Researcher: This site on a Denitrovibrio response regulator receiver protein sets greasy side chains among lysines, so a binder has to cover a nonpolar patch while accommodating the charges around it.

The target is: MKILIADDSAIARKFLIKSLPQDIDLEVRECVNGKECVDIYPEFKPDLLFLDLTMPVMDGIEALEIIRKADPDAIVYVLTADIQKTTHKKVIELGAYKFIKKPPQKETIGDAVRELAEFLSR

The starting minibinder is: QNHRNERAAEEYLARLSPEQIRALKQALAREGLPSRAWFDYVIGMMAEDGDPDLLDEVIEIADEERRQ

Here is the predicted structure of the unmutated complex.
């Protein structure tokens, strides 16, 4: 399974990676802003994108919109500290599969990735 | 199961010196993560991981990004 992680915080990315299931064969790439995310996405072709909303250069909402427009099958799990209902509705309207509050619990990340891995194997 | 994880985090935190706690809080603040929720999260993750070098790695991450 190929996972792309977009977050401008290296500590946040480190612990997200440590939350990933150890019993699934994973290829992980990282990017630090929305522009890198949009550029890397079509090259890497991830099965899953973890996307932070608050990033420099290009924020995650703009990146989500670009990626989902270009790839209607893109599976995006949004990670954010912004839990406002309007942000949640916007993210879902743009086609995100999940909205996860930061800091993400390890069990929440593990369950979400295992659920996707099972779905993709059907 | 949740009670065991909380005890492990408390035990790990109790082993840290005041200087280590200060350094961790400073590293998190440099990364834009100064909240109690982020501190508790990172402590819990380090306690569960068990790698004795992880605290120093986290501090070094914040220092490297500052220099770069």
């Amino acid at each position: 399974m190929k996972i792309l992680i977009a977050d401008d915080s290296a500590i946040a990315r480190k612990f997200l990676i440590k939350s990933l299931p150890q019993d699934i064969d994973l290829e992980v790439r990282e990017c630090v802003n929305g522009k890198e995310c949009v550029d890397i996405y079509p090259e890497f072709k991830p099965d899953l994108l973890f996307l932070d909303l608050t990033m420099p250069v290009m924020d995650g909402i703009e990146a989500l919109e670009i990626i989902r427009k270009a790839d209607p099958d893109a599976i995006v799990y949004v990670l954010t500290a912004d839990i406002q209902k309007t942000t949640h509705k916007k993210v879902i309207e743009l086609g995100a599969y999940k909205f996860i509050k930061k800091p993400p619990q390890k069990e929440t990340i593990g369950d979400a990735v295992r659920e996707l891995a099972e779905f993709l194997s059907r | 199961q949740n009670h065991r994880n909380e005890r492990a985090a408390e035990e790990y935190l109790a082993r840290l010196s005041p200087e280590q706690i200060r350094a961790l809080k400073q590293a998190l603040a440099r990364e834009g993560l100064p909240s109690r929720a982020w501190f508790d999260y990172v402590i819990g993750m380090m306690a569960e991981d068990g790698d004795p070098d992880l605290l120093d790695e986290v501090i070094e991450i914040a220092d490297e990004e500052r220099r770069q």

Modeller: All structures and outcomes here are computed, and real binding may differ. Each step swaps binder residues in the parent, the best design so far.

Researcher: Should I expect Leu33Ile + Ile61Val to boost binding?

Modeller: No, expect a steep decline. Binder loop residue 33 leaves target Ile11 for Lys102, while the shorter Val61 on helix 4 keeps target Ala10 but loses Ile11 and Lys14. Uncovering the greasy Ile11 is the likely cost.

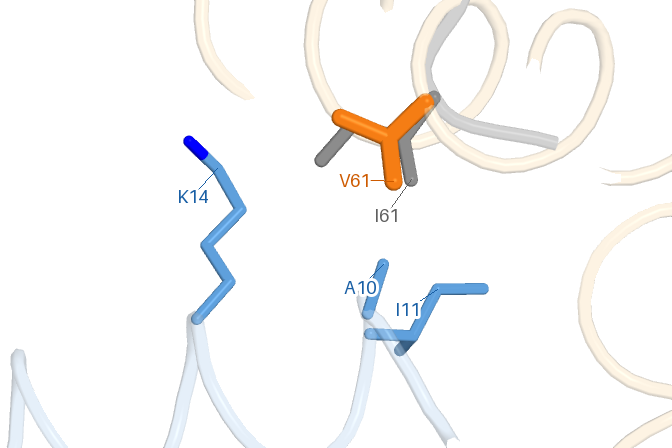
Ile61Val beside target Ala10, Ile11 and Lys14, with the old side chain gray, the new one orange and the target blue. Only one of the repeated predictions is pictured each time, with dashes for its possible hydrogen bonds; the description keeps to bonds found in a majority of the models.

Researcher: Does Met46Ser + Glu57Gln render the binder less effective?

Modeller: Yes, far less, by prediction. Met46 on helix 3 lies against target Phe15, and Glu57 on helix 4 pairs with target Lys14. The swaps remove nonpolar bulk and a charge, and the model finds no dependable binding arrangement.

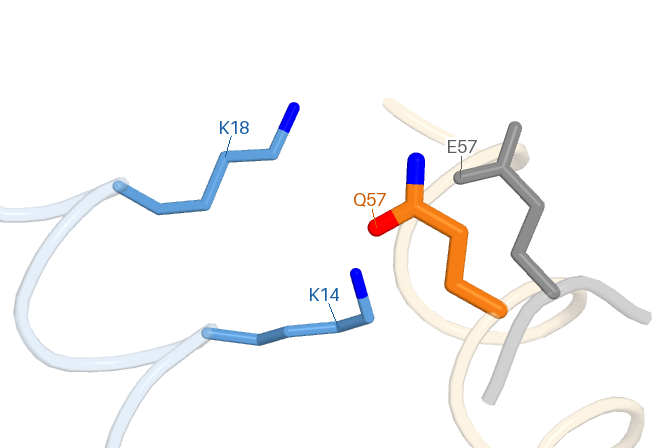
Glu57Gln with target Lys14 and Lys18.

Researcher: In what direction, if any, would Trp38Ala + Met46Val + Glu48Trp move binding?

Modeller: Sharply downward, in the model, with the placement uncertain. On helix 3, Trp38 spans target Ala12, Lys102 and Pro103, which alanine is probably too small to do. But Glu48's salt bridge to target Lys106 also goes and Met46 shrinks, so blame cannot be assigned.

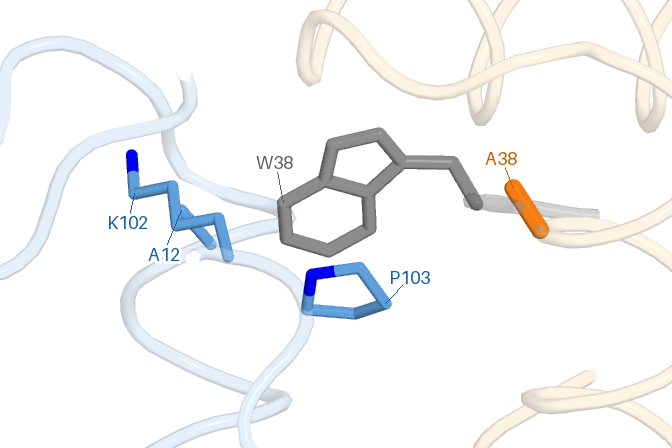
Trp38Ala with target Ala12, Lys102 and Pro103.

Researcher: Would a Leu54Gln + Ile61Tyr variant lose grip?

Modeller: Yes, its predicted grip loosens greatly. Leu54 on helix 4 rests against target Lys14 and Lys18, whose stems are hydrocarbon; polar glutamine only grazes them. Tyr61 also loses target Ile11, suggesting that extra bulk cannot replace fit.

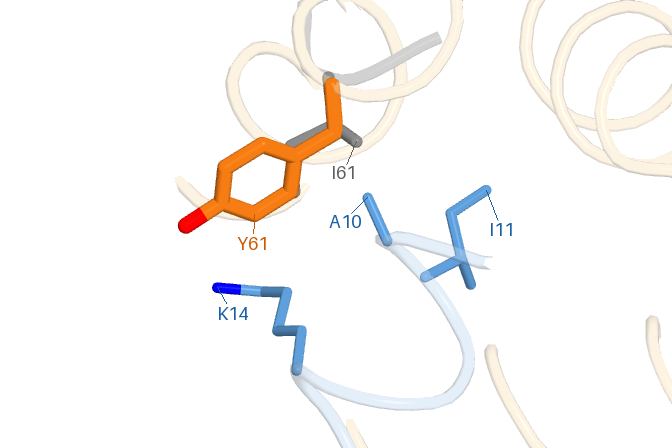
Ile61Tyr with target Ala10, Ile11 and Lys14.

Researcher: Is Asn2Ser + Met46Leu + Leu55Phe likely to boost binding?

Modeller: No, expect little change. Binder positions 2 and 55 make no lasting contact with the target. Leu46 merely brushes target Phe15, so Met46's closer contact seems dispensable.

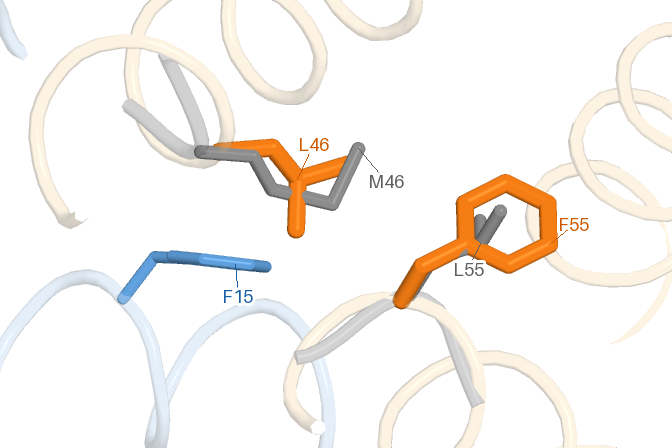
Met46Leu and Leu55Phe with target Phe15.

Researcher: Does Ala27Phe + Glu57Phe + Val58Ile make the binder less effective?

Modeller: Yes, predicted binding falls a long way, and the complex becomes uncertain. Ala27 on helix 2 skims target Ile11, and Val58 on helix 4 sits against target Ile11 and Phe15. Larger residues may crowd that patch, and Phe57 cannot form a salt bridge with target Lys14.

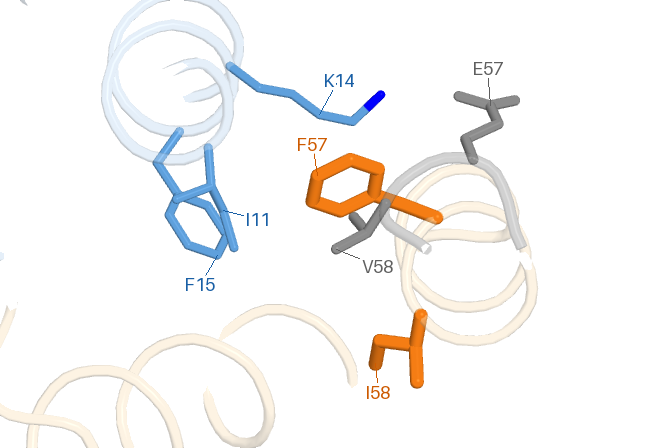
Glu57Phe and Val58Ile with target Ile11, Lys14 and Phe15.

Researcher: Which way would Glu31Tyr + Val58Thr + Glu65Lys move binding?

Modeller: Far downward, the model suggests, with no reliable docking. Glu31 on helix 2 hydrogen-bonds to target Ser9 and the backbone of Ala10 and Ile11, a helix start that suits a carboxylate. Tyrosine removes that group, and Thr58 brings a hydroxyl to the greasy patch. Either could matter more than losing Glu65, which only skirts target Ala10 and Arg13.

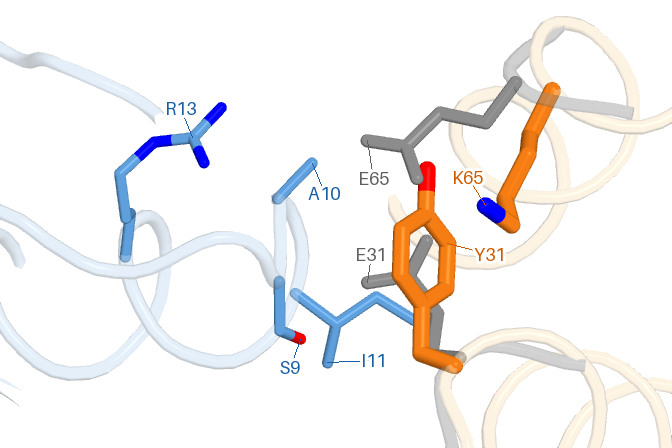
Glu31Tyr and Glu65Lys with target Ser9, Ala10, Ile11 and Arg13.

Researcher: Would Glu48Ala + Asp49Glu + Ile61Leu loosen the grip?

Modeller: Yes, it is predicted to loosen. Ala48 gives up the salt bridge to target Lys106, and Leu61 loses target Ile11. Glu49 on helix 3 keeps the pairing with target Lys18, and binder Glu65 gains one with target Arg13, but these apparently do not compensate.

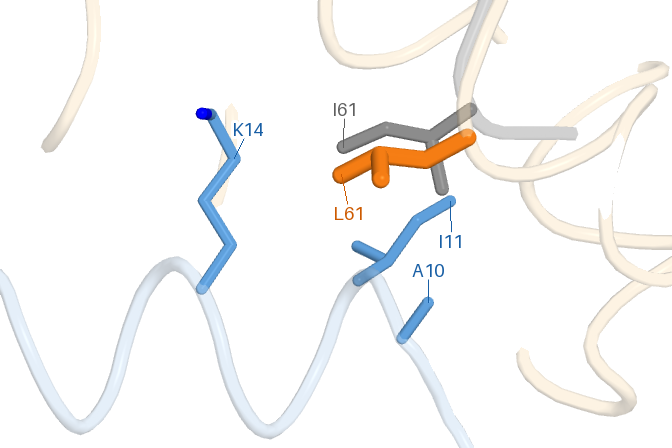
Ile61Leu with target Ala10, Ile11 and Lys14.

Researcher: Should I expect a boost from Ala37Glu + Glu65Arg?

Modeller: Yes, a boost is likely. Glu37 on helix 3 retains alanine's contact with target Pro103 and adds a salt bridge to target Lys101. Arg65, late in helix 4, pairs with target Asp8 and hydrogen-bonds to its backbone. Each meets an opposite charge at the rim, so either may help. Both enter the parent.

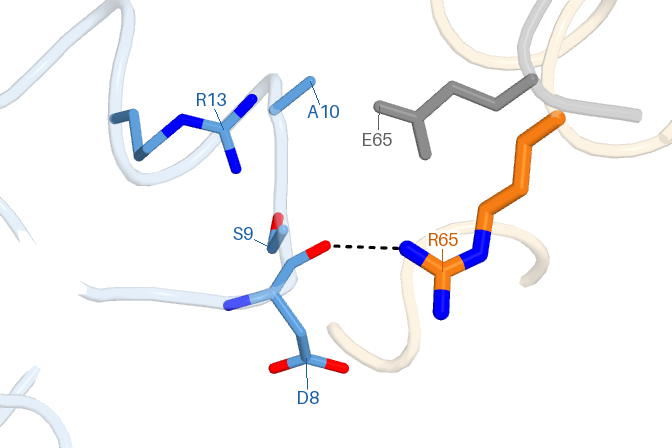
Glu65Arg with target Asp8, Ser9, Ala10 and Arg13.

Researcher: Does Leu33Val + Asp49Glu render the binder less effective?

Modeller: Yes, much less, in the prediction. Val33 loses target Ile11, and Glu49 switches from target Lys18 to Lys106. Binder Glu31 and Tyr41 also lose hydrogen bonds to the target backbone. Like isoleucine, valine branches near the main chain, which may suit this loop poorly.

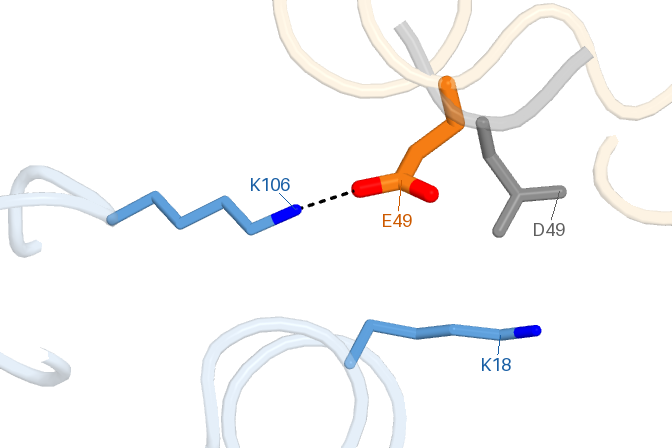
Asp49Glu with target Lys18 and Lys106.

Researcher: In what direction would Arg30Ala + Glu31Asp + Asp49Glu move binding?

Modeller: Neither; predicted binding stays about level. Binder position 30 is out of contact, and the shorter Asp31 preserves glutamate's hydrogen bonds. Binder Leu33 gains target Ser9, while binder Arg65 loses its salt bridge. Glu49 again pairs with target Lys106, which points to Val33 as the previous step's problem.

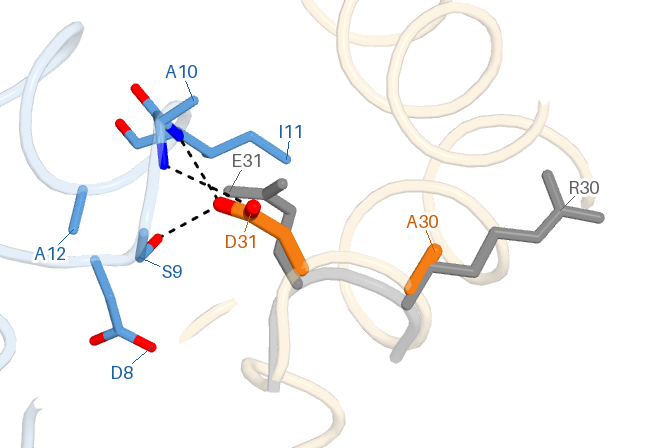
Glu31Asp and Arg30Ala with target Asp8, Ser9, Ala10, Ile11 and Ala12.

Researcher: Would a Glu31Asp + Met45Arg + Ile61Leu variant lose grip?

Modeller: No, its grip is predicted to tighten. Met45 on helix 3 lies along target Phe15, Lys18 and Lys106. Arginine keeps Phe15 and Lys106, despite the latter's like charge, and adds hydrogen bonds to target Ser19 and the Phe15 backbone. Asp31 holds its bonds, and Leu61 here covers target Ala10, Ile11 and Lys14, though binder Met46 leaves Phe15. Arg45 is a plausible contributor, but is not tested alone. All three swaps carry forward.

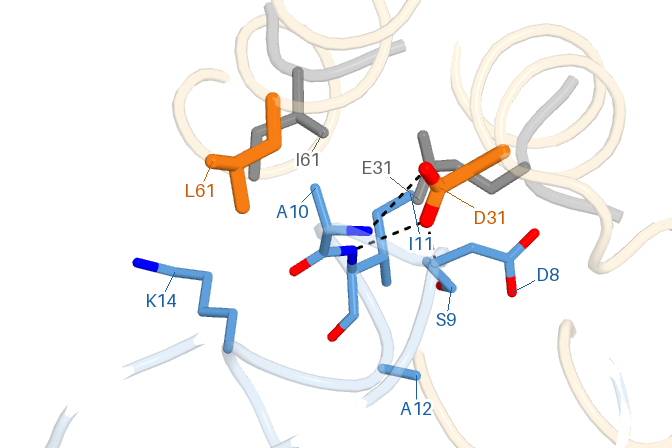
Glu31Asp and Ile61Leu with target Asp8, Ser9, Ala10, Ile11, Ala12 and Lys14.

Researcher: Should Arg45Gln + Leu54Lys boost binding?

Modeller: No, expect a large decline, with no trustworthy placement. Glutamine may fall short of Arg45's hydrogen-bond partners, and Lys54 puts a positive charge where leucine meets target Lys14, Phe15 and Lys18.

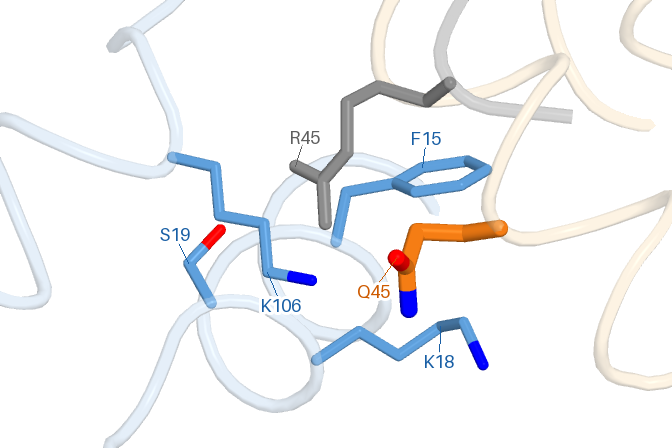
Arg45Gln laid onto the parent's pose, with target Phe15, Lys18, Ser19 and Lys106.

Researcher: Does Glu57Ser + Val58Glu make the binder less effective?

Modeller: Yes, far less in the model, which cannot settle on a complex. Serine removes the charge facing target Lys14, and Glu58 would probably bury a charge against target Ile11 and Phe15.

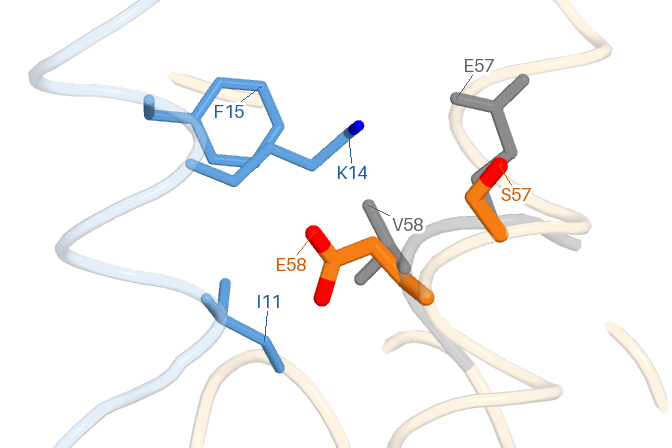
Val58Glu and Glu57Ser laid onto the parent's pose, with target Ile11, Lys14 and Phe15.

Researcher: Which way, if any, would Asn2Ser + Ala23Lys move binding?

Modeller: It is expected to stay put. These positions, on binder helices 1 and 2, do not engage the target before or after.

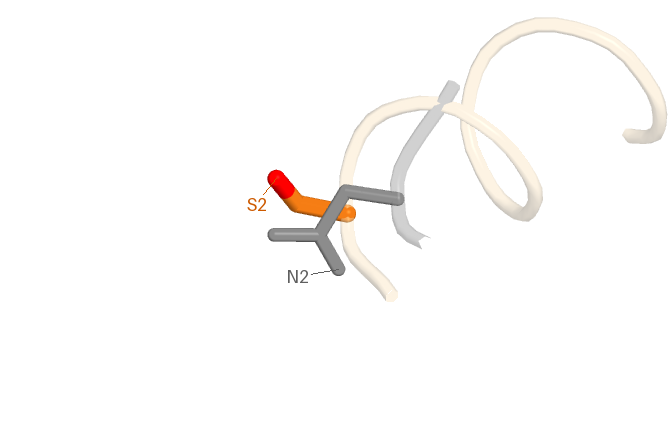
Asn2Ser, with no target residue near enough to draw.

Researcher: Would Val42Ile + Asp49Glu + Ala62Gly loosen the grip?

Modeller: No, the predicted grip is much the same. Ile42 on helix 3 keeps valine's contact with target Phe15, although binder Tyr41 loses its own. Glu49 trades target Lys18 for Lys106, and Gly62, like alanine, only skims target Ile11.

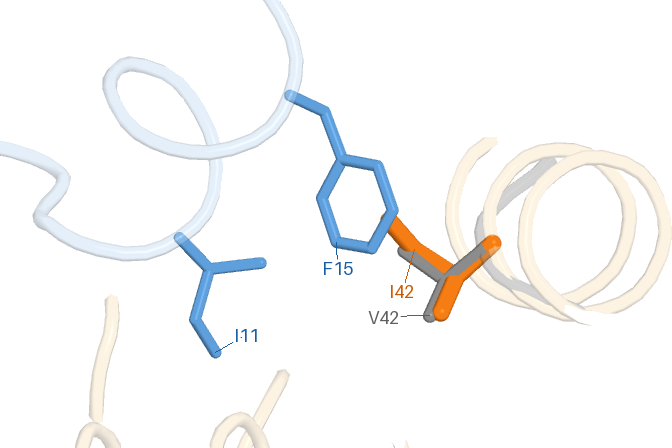
Val42Ile with target Ile11 and Phe15.

Researcher: Which design comes out best overall?

Modeller: The one carrying Glu31Asp + Ala37Glu + Met45Arg + Ile61Leu + Glu65Arg. It is predicted to bind far better than the start, with a confidently modelled interface.

Its sequence is: QNHRNERAAEEYLARLSPEQIRALKQALARDGLPSREWFDYVIGRMAEDGDPDLLDEVIELADERRRQ

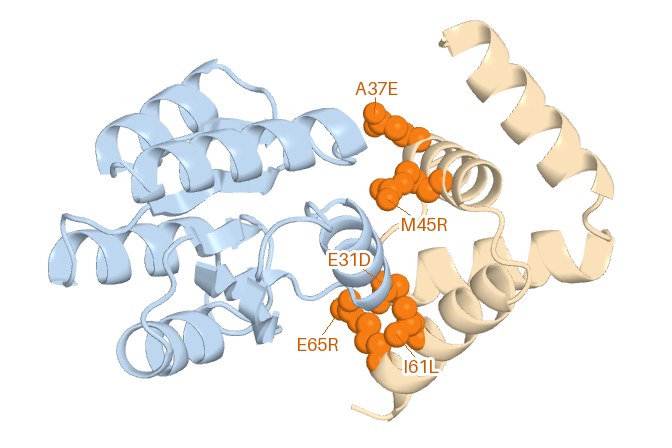
The final complex, with the target pale blue, the binder pale orange and the changed side chains as orange spheres.

Researcher: What does this target want from a binder?

Modeller: The predictions favor a snug nonpolar cover over target Ile11 and Phe15, supplied by binder Leu28, Leu33, Tyr41, Val42, Leu54, Val58 and Leu61, with Trp38 against target Pro103. Around it, they favor a carboxylate at binder position 31 for the target's helix start, and acids at 37, 49 and 57 for target Lys101, Lys18 and Lys14. Binder Arg45 reaches target Ser19, and Arg65 pairs with target Asp8.

They disfavor isoleucine or valine at binder position 33, polar residues at 54 and 58, shrinking Trp38, and removing the acid at 31 or 57. Because the swaps come in groups, each preference remains an inference.